A minibinder against a DUF7668 domain, mutation by mutation

A leucine at the very tip of the target's chain marked one end of the binding site, which ran across several strands and their neighbouring loops. The target was a DUF7668 domain-containing protein from an uncultured Deinococcus species, and the binder was a helical protein of 65 residues. All structures and binding effects here came from prediction, not laboratory measurement.

Target sequence: MSEVQGQAPAEIRRTVELLVHGDLLELINENLLHPQLLQITQTGQGGLPIIEKTIERYPGIMTMPPEEQFGHVTFYELRDRTTPGDVTQVILDLWFDEQVSDLSAIFETVPSRPDYGFRLSDVHVL

Starting binder: MEELERRLRELNREIAALRAKHDALLAQGRADKDEYLAIRDELARVRREQARVKERIQQIERALQ

Modelled complex:
């Protein structure tokens, strides 16, 4: 079970560009969010406001990762018991003030829409 | 201050262990997503505790100036 490495699909770079520029609502307009982030919890909170607050806790200014980082992403396979197919995941470290942080953007395929490619599913401390 | 610094070292070791477990699970291929997410959540919890300890240390250092 080797990991597969390669060039990040274009939607991943575009998503990171929008995060860096703080254009979080544009992520919705360009259909770059995994459906799970659009779901409203029973408390009425969607995932995008949570991501926004997570980023705001970091000092400094988010900057683009080095170009090399997009050329060598790893594609991980996960088994999701609730769907018949595997989920492919890419994890990309986010950078603040041109320094790598412990905050990552997490991208997943959507099993019910295999034509969608990768969508942002979380921004999470790793 | 020595207690806080000792606590920070313990948290750093725990984070390294959780990150190794996280990476090892992903390397399996077709790892169970629920199991993976549980490790990710625990890592976030421990990192939040680490941040609180670091903030406490900074507060003490500022008070001593």
């Amino acid at each position: 079970m080797s990991e597969v490495q390669g060039q990040a699909p274009a939607e991943i770079r575009r998503t990171v560009e929008l995060l860096v520029h703080g254009d979080l609502l544009e992520l919705i307009n360009e259909n770059l969010l995994h459906p799970q982030l659009l779901q409203i919890t029973q408390t009425g909170q969607g995932g995008l406001p949570i991501i926004e607050k997570t980023i705001e806790r970091y000092p400094g200014i988010m900057t683009m990762p080095p170009e090399e980082q997009f050329g060598h992403v790893t594609f991980y396979e996960l088994r999701d018991r609730t769907t018949p197919g595997d989920v492919t995941q890419v994890i990309l470290d986010l950078w603040f003030d041109e320094q790598v942080s412990d905050l990552s953007a997490i991208f997943e395929t959507v099993p019910s829409r295999p034509d969608y490619g990768f969508r942002l599913s979380d921004v999470h401390v790793l | 201050m020595e207690e806080l610094e000792r606590r920070l070292r313990e948290l750093n070791r725990e984070i390294a262990a959780l990150r190794a477990k996280h990476d090892a699970l992903l390397a399996q291929g077709r790892a169970d997503k629920d199991e993976y997410l549980a490790i990710r959540d625990e890592l976030a919890r421990v990192r939040r505790e680490q941040a609180r300890v670091k903030e406490r240390i900074q507060q003490i250092e500022r008070a001593l100036q």

Each trial mutated the template, meaning the best binder so far.

Trial 1. Tyrosine in place of Ala27, serine in place of Arg30 and arginine in place of Ala31 were predicted to leave a far poorer binder. No reliable pose emerged. In the template's loop, Arg30 had formed a salt bridge with the target's Asp86, and the backbone at positions 30 and 31 had hydrogen-bonded to its Glu77 and Arg79. Serine could not supply that bridge, and the new arginine may have been repelled by Arg79.

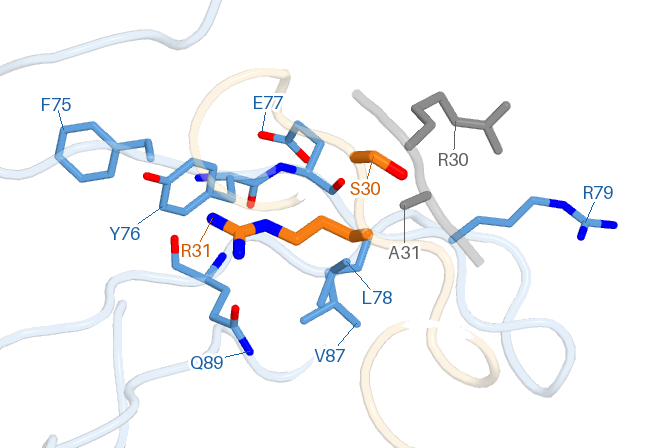
Serine at 30 and arginine at 31 (orange; old side chains gray), overlaid on the template's pose near target Glu77 and Arg79 (blue). Throughout, dashed lines are the polar contacts of just the one model drawn; a bond that most other predictions lack is treated as absent in the text.

Trial 2. With tyrosine in place of Arg19, lysine in place of Gln28 and alanine in place of Leu43, predicted binding got much worse. The complex could not be modelled confidently. Arg19 had hydrogen-bonded to the backbone of the target's terminal Leu126, and Leu43 had rested against that residue, so its hold was plausibly weakened from both helices. Gln28 had made no lasting contact.

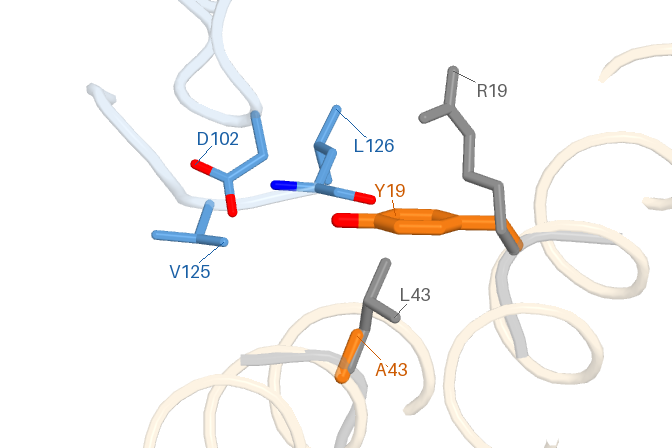
Tyrosine at 19 and alanine at 43, overlaid on the template's pose near target Leu126.

Trial 3. Under serine in place of Ala27, valine in place of Asp32 and tyrosine in place of Arg40, predicted affinity moved sharply downward. The binder found no dependable placement. Asp32 had paired with the target's Arg81, and Arg40 with its Asp122, and neither replacement carried the charge for a salt bridge.

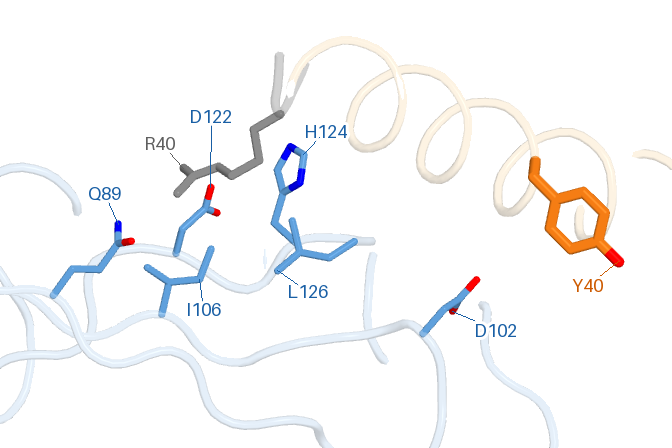
Tyrosine at 40, overlaid on the template's pose near target Asp122 and His124.

Trial 4. With methionine in place of Leu26, alanine in place of Leu43 and isoleucine in place of Arg47, the prediction was that binding would be compromised. Met26 reached the target's Leu78 as well as Tyr76, and Ala43 still met its Leu126. Ile47 kept only the target's Val125, giving up a salt bridge to Asp102 and a hydrogen bond to Leu126. Those losses may have outweighed the added packing.

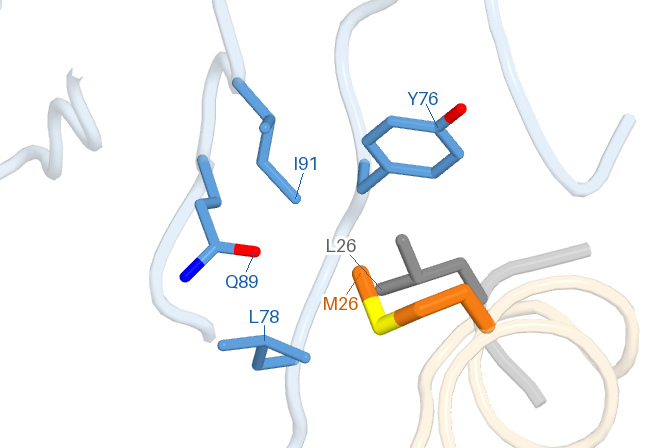
Methionine at 26 beside target Tyr76 and Leu78.

Trial 5. Arginine in place of Lys33, glutamate in place of Tyr36 and tyrosine in place of Arg40 amounted to a large predicted downgrade. No trustworthy complex resulted. Tyr36 had covered the target's Leu78 and hydrogen-bonded to its Gln89, so glutamate probably brought charge to a partly greasy surface. Arginine preserved the charge that had paired Lys33 with the target's Glu108, but position 40 again lost its own.

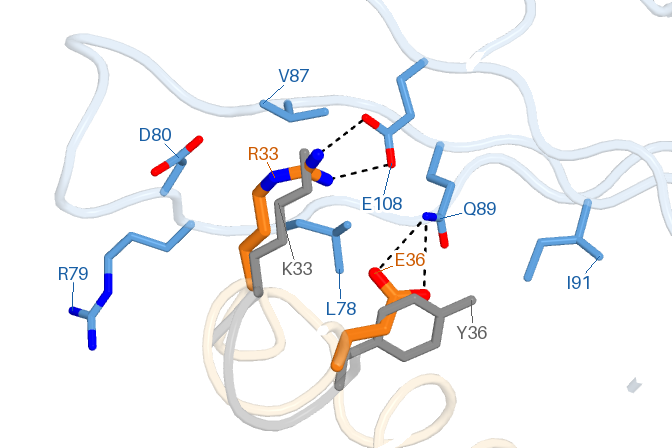
Arginine at 33 and glutamate at 36 with target Leu78, Gln89 and Glu108.

Trial 6. Against the template, serine in place of Ala27, alanine in place of Asp41 and phenylalanine in place of Leu43 were predicted to leave a poorer binder. Positions 27 and 41 had only grazed the target. Phe43 still lay against the target's Leu126, but the binder's Arg40 and Arg47 lost hold of that residue, suggesting that the ring crowded them out.

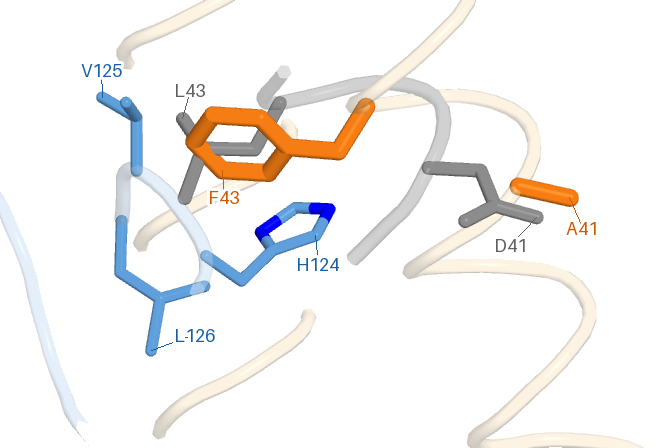
Phenylalanine at 43 and alanine at 41 near target His124 and Leu126.

Trial 7. When it came to methionine in place of Leu26, tryptophan in place of Tyr36 and aspartate in place of Arg47, predicted binding got much better. Met26 again added the target's Leu78. Trp36 left Leu78 and lost the hydrogen bond to the target's Gln89, but spread its larger ring across Gln89 and Ile106. Asp47 paired with the target's Arg57, despite lying near the like-charged Asp102, which now formed a salt bridge with the binder's Arg19. No mutation could be credited alone, and all three entered the template.

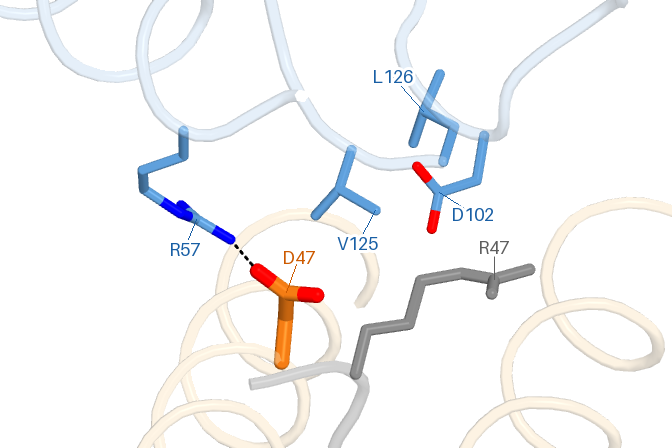
Aspartate at 47 with target Arg57, Asp102 and Val125.

Trial 8. Under methionine in place of Lys33, serine in place of Asp34 and tryptophan in place of Arg40, computed affinity fell steeply. The pose became uncertain. Asp34 had no regular partner, but Lys33 had bridged to the target's Asp80 and Glu108, and Arg40 to its Asp122. Neutral side chains probably left those acids uncompensated.

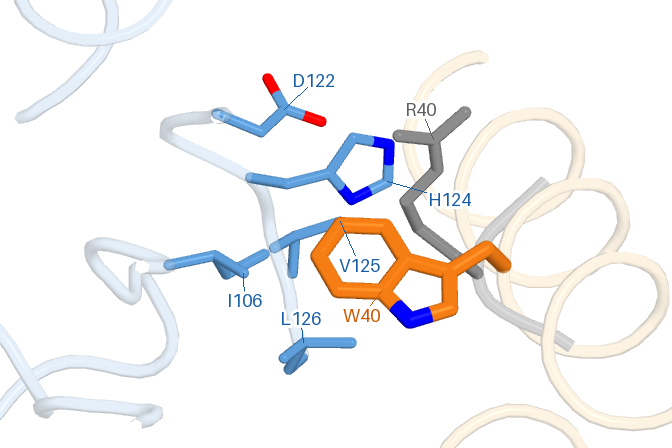
Tryptophan at 40, overlaid on the template's pose near target Asp122 and His124.

Trial 9. With alanine in place of Arg19, methionine in place of Leu43 and proline in place of Asp47, binding was expected to be badly compromised. No convincing arrangement was found. The side chains that had paired with the target's Asp102 and Arg57 were gone, and proline may also have distorted the second helix.

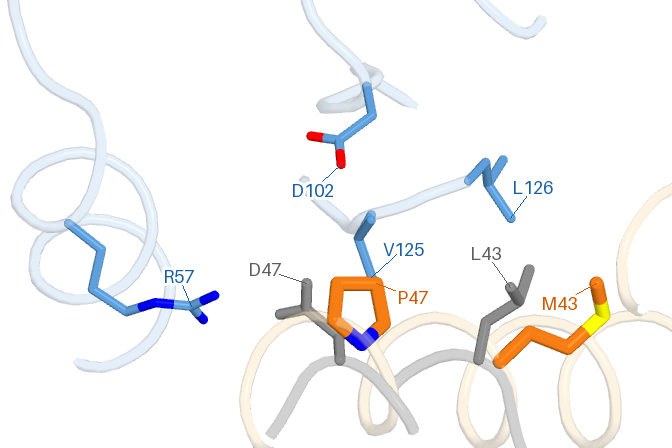
Proline at 47 and methionine at 43, overlaid on the template's pose near target Arg57 and Leu126.

Trial 10. Lysine in place of Arg30, proline in place of Ala31 and isoleucine in place of Leu43 made a predicted upgrade. Lys30 kept the salt bridge to the target's Asp86, and both it and Pro31 gained contact with Leu78. Backbone hydrogen bonds to the target's Glu77 disappeared, while that from position 31 to Arg79 survived. Ile43 touched the target's Val125 as well as Leu126. Fuller hydrophobic packing, and perhaps a stiffer loop, could explain the gain. All three were carried forward.

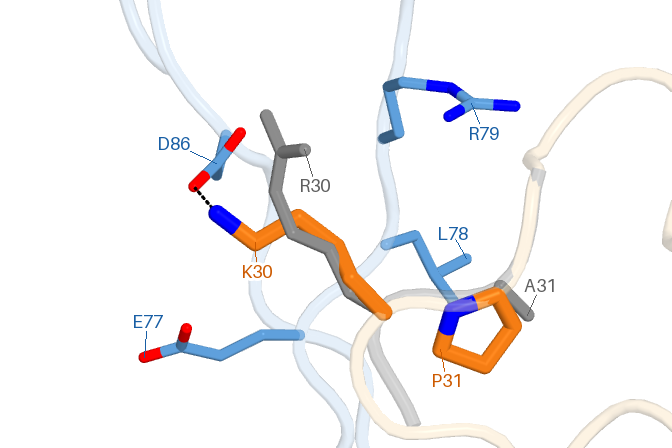
Lysine at 30 and proline at 31 beside target Leu78, Arg79 and Asp86.

Trial 11. Tryptophan in place of Met26, tyrosine in place of Pro31 and leucine in place of Asp32 were predicted to leave a much poorer binder. Its position could not be established. Met26 and Pro31 had both nestled against the target's Leu78, where large rings may not have fitted, and leucine could not pair with the target's Arg81.

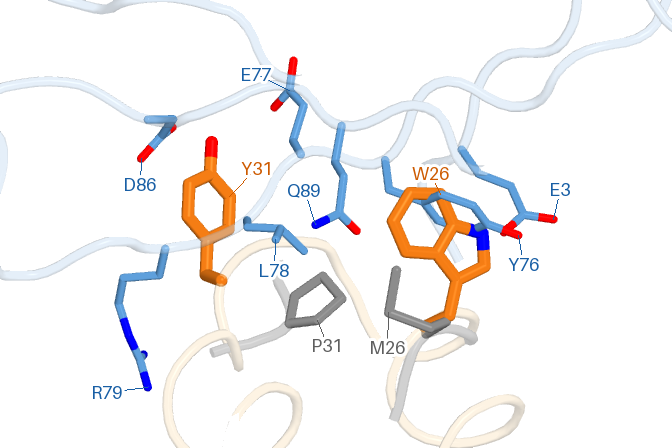
Tryptophan at 26 and tyrosine at 31, overlaid on the template's pose near target Tyr76 and Leu78.

Trial 12. With leucine in place of Met26, isoleucine in place of Lys30 and arginine in place of Asp47, predicted binding stayed about where it was, and the template stood. Leu26 kept the same partners, and Ile30 lay along the target's loop without the salt bridge to Asp86. Arg47 gave up the target's Arg57 and took Asp102 back from the binder's Arg19. Undoing two mutations from trial 7 cost little, hinting that Trp36 mattered there, though other changes clouded the comparison.

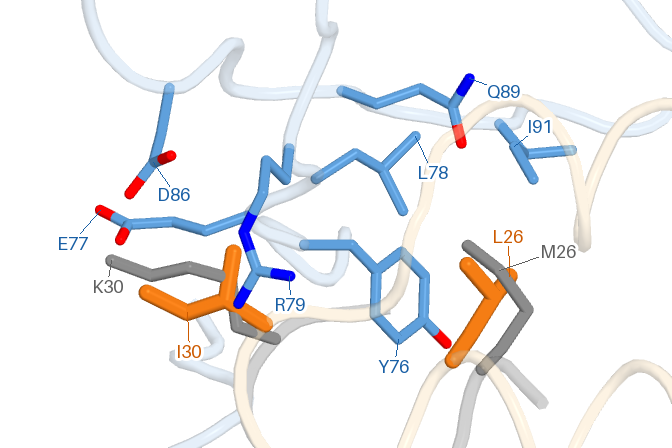
Isoleucine at 30 and leucine at 26 near target Tyr76, Leu78 and Asp86.

Trial 13. Under isoleucine in place of His22, glutamate in place of Asp32 and tyrosine in place of Arg40, modelled affinity moved far downward. Ile22 lost the histidine's faint contacts, while Glu32 paired with the target's Arg79 as well as Arg81. Tyr40 reduced the salt bridge with the target's Asp122 to a hydrogen bond, and the binder's Ile43 slipped off Leu126. New salt bridges around the loop apparently could not compensate.

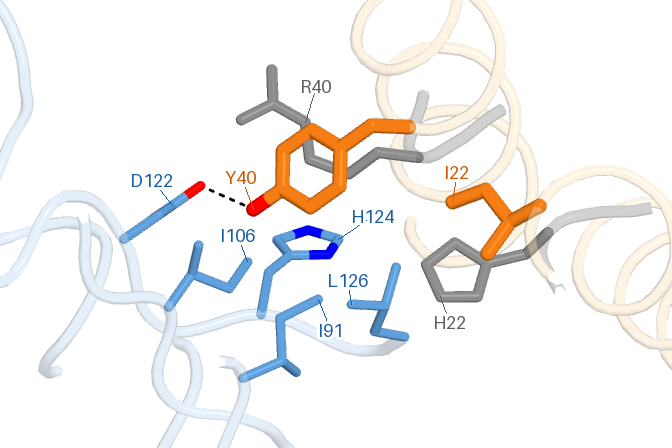
Tyrosine at 40 and isoleucine at 22 near target Ile91, Asp122 and Leu126.

Trial 14. With valine in place of Lys33, leucine in place of Ile43 and arginine in place of Asp47, binding would be severely compromised, according to the prediction. Val33 kept the backbone hydrogen bond to the target's Arg79 but lost the salt bridges to Asp80 and Glu108. Leu43 let go of the target's Val125, and Arg47 again traded Arg57 for Asp102. Since both had appeared in sound templates, the missing lysine charge was the likeliest cause.

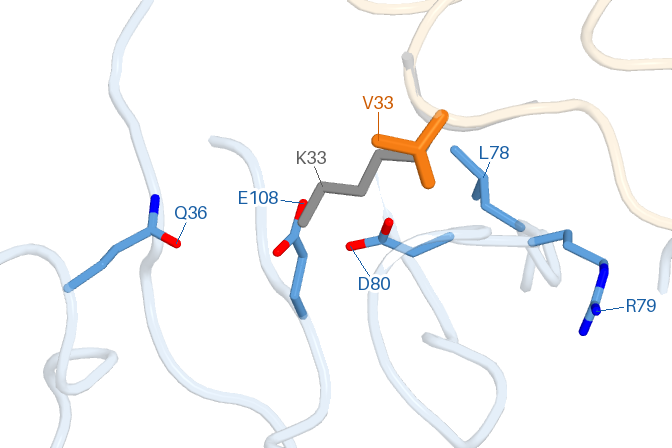
Valine at 33 with target Arg79, Asp80 and Glu108.

Trial 15. Arginine in place of His22, glutamine in place of Asp32 and lysine in place of Asp47 came to a major predicted downgrade. No credible pose remained. The acids that had paired with the target's Arg81 and Arg57 were removed. Arginine had been tolerated at 47, however, so positive charge there was an incomplete explanation.

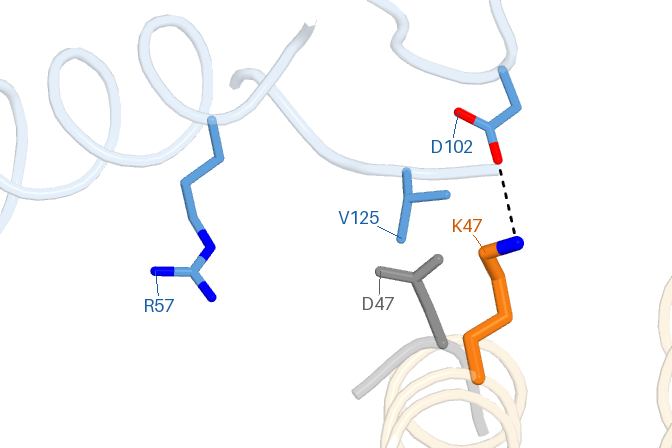
Lysine at 47 with target Arg57, Asp102 and Val125.

Trial 16. Tyrosine in place of His22, asparagine in place of Ile43 and tyrosine in place of Ala44 were predicted to leave a far poorer binder. Tyr22 gained packing against the target's Ile91 and Leu126, but polar Asn43 only brushed Val125 and Leu126. Tyr44 engaged the target's Asp122 and His124, seemingly displacing the binder's Arg40, which lost both. The binder's Arg19 also lost its salt bridge.

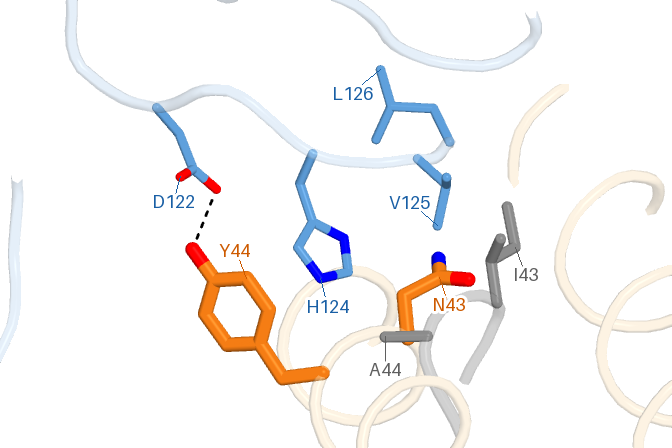
Asparagine at 43 and tyrosine at 44 near target Asp122, His124 and Leu126.

The best design was the template from trial 10, carrying Met26, Lys30, Pro31, Trp36, Ile43 and Asp47. It had a confidently modelled interface and was predicted to bind far better than the starting binder.

Final binder: MEELERRLRELNREIAALRAKHDALMAQGKPDKDEWLAIRDEIARVDREQARVKERIQQIERALQ

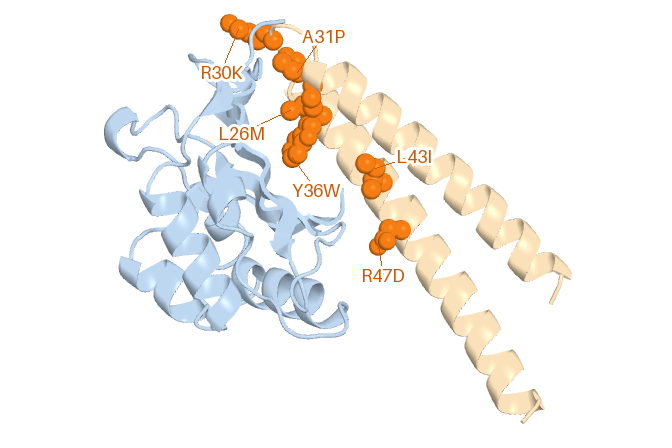
The final complex, with the target pale blue, the binder pale orange and the side chains that differ from the start as orange spheres.

Although mutations always came in groups, the predictions favored a consistent pattern of hydrophobic packing bordered by charge pairs. For packing, they favored methionine or leucine at 26 against the target's Tyr76 and Leu78, proline at 31 beside Leu78, tryptophan at 36 over Gln89 and Ile106, and isoleucine at 43 against Val125 and Leu126. For charge, they favored Lys33 facing the target's Asp80 and Glu108, Arg40 facing Asp122, Asp32 facing Arg81, and Arg19 near Asp102 and the chain's end. Positions 30 and 47 were more forgiving, accepting lysine or isoleucine and aspartate or arginine, respectively. The predictions argued against neutral residues at 32 or 33, aromatic rings at 40, tiny, polar or aromatic residues at 43, and added bulk at 26, 31 or 44.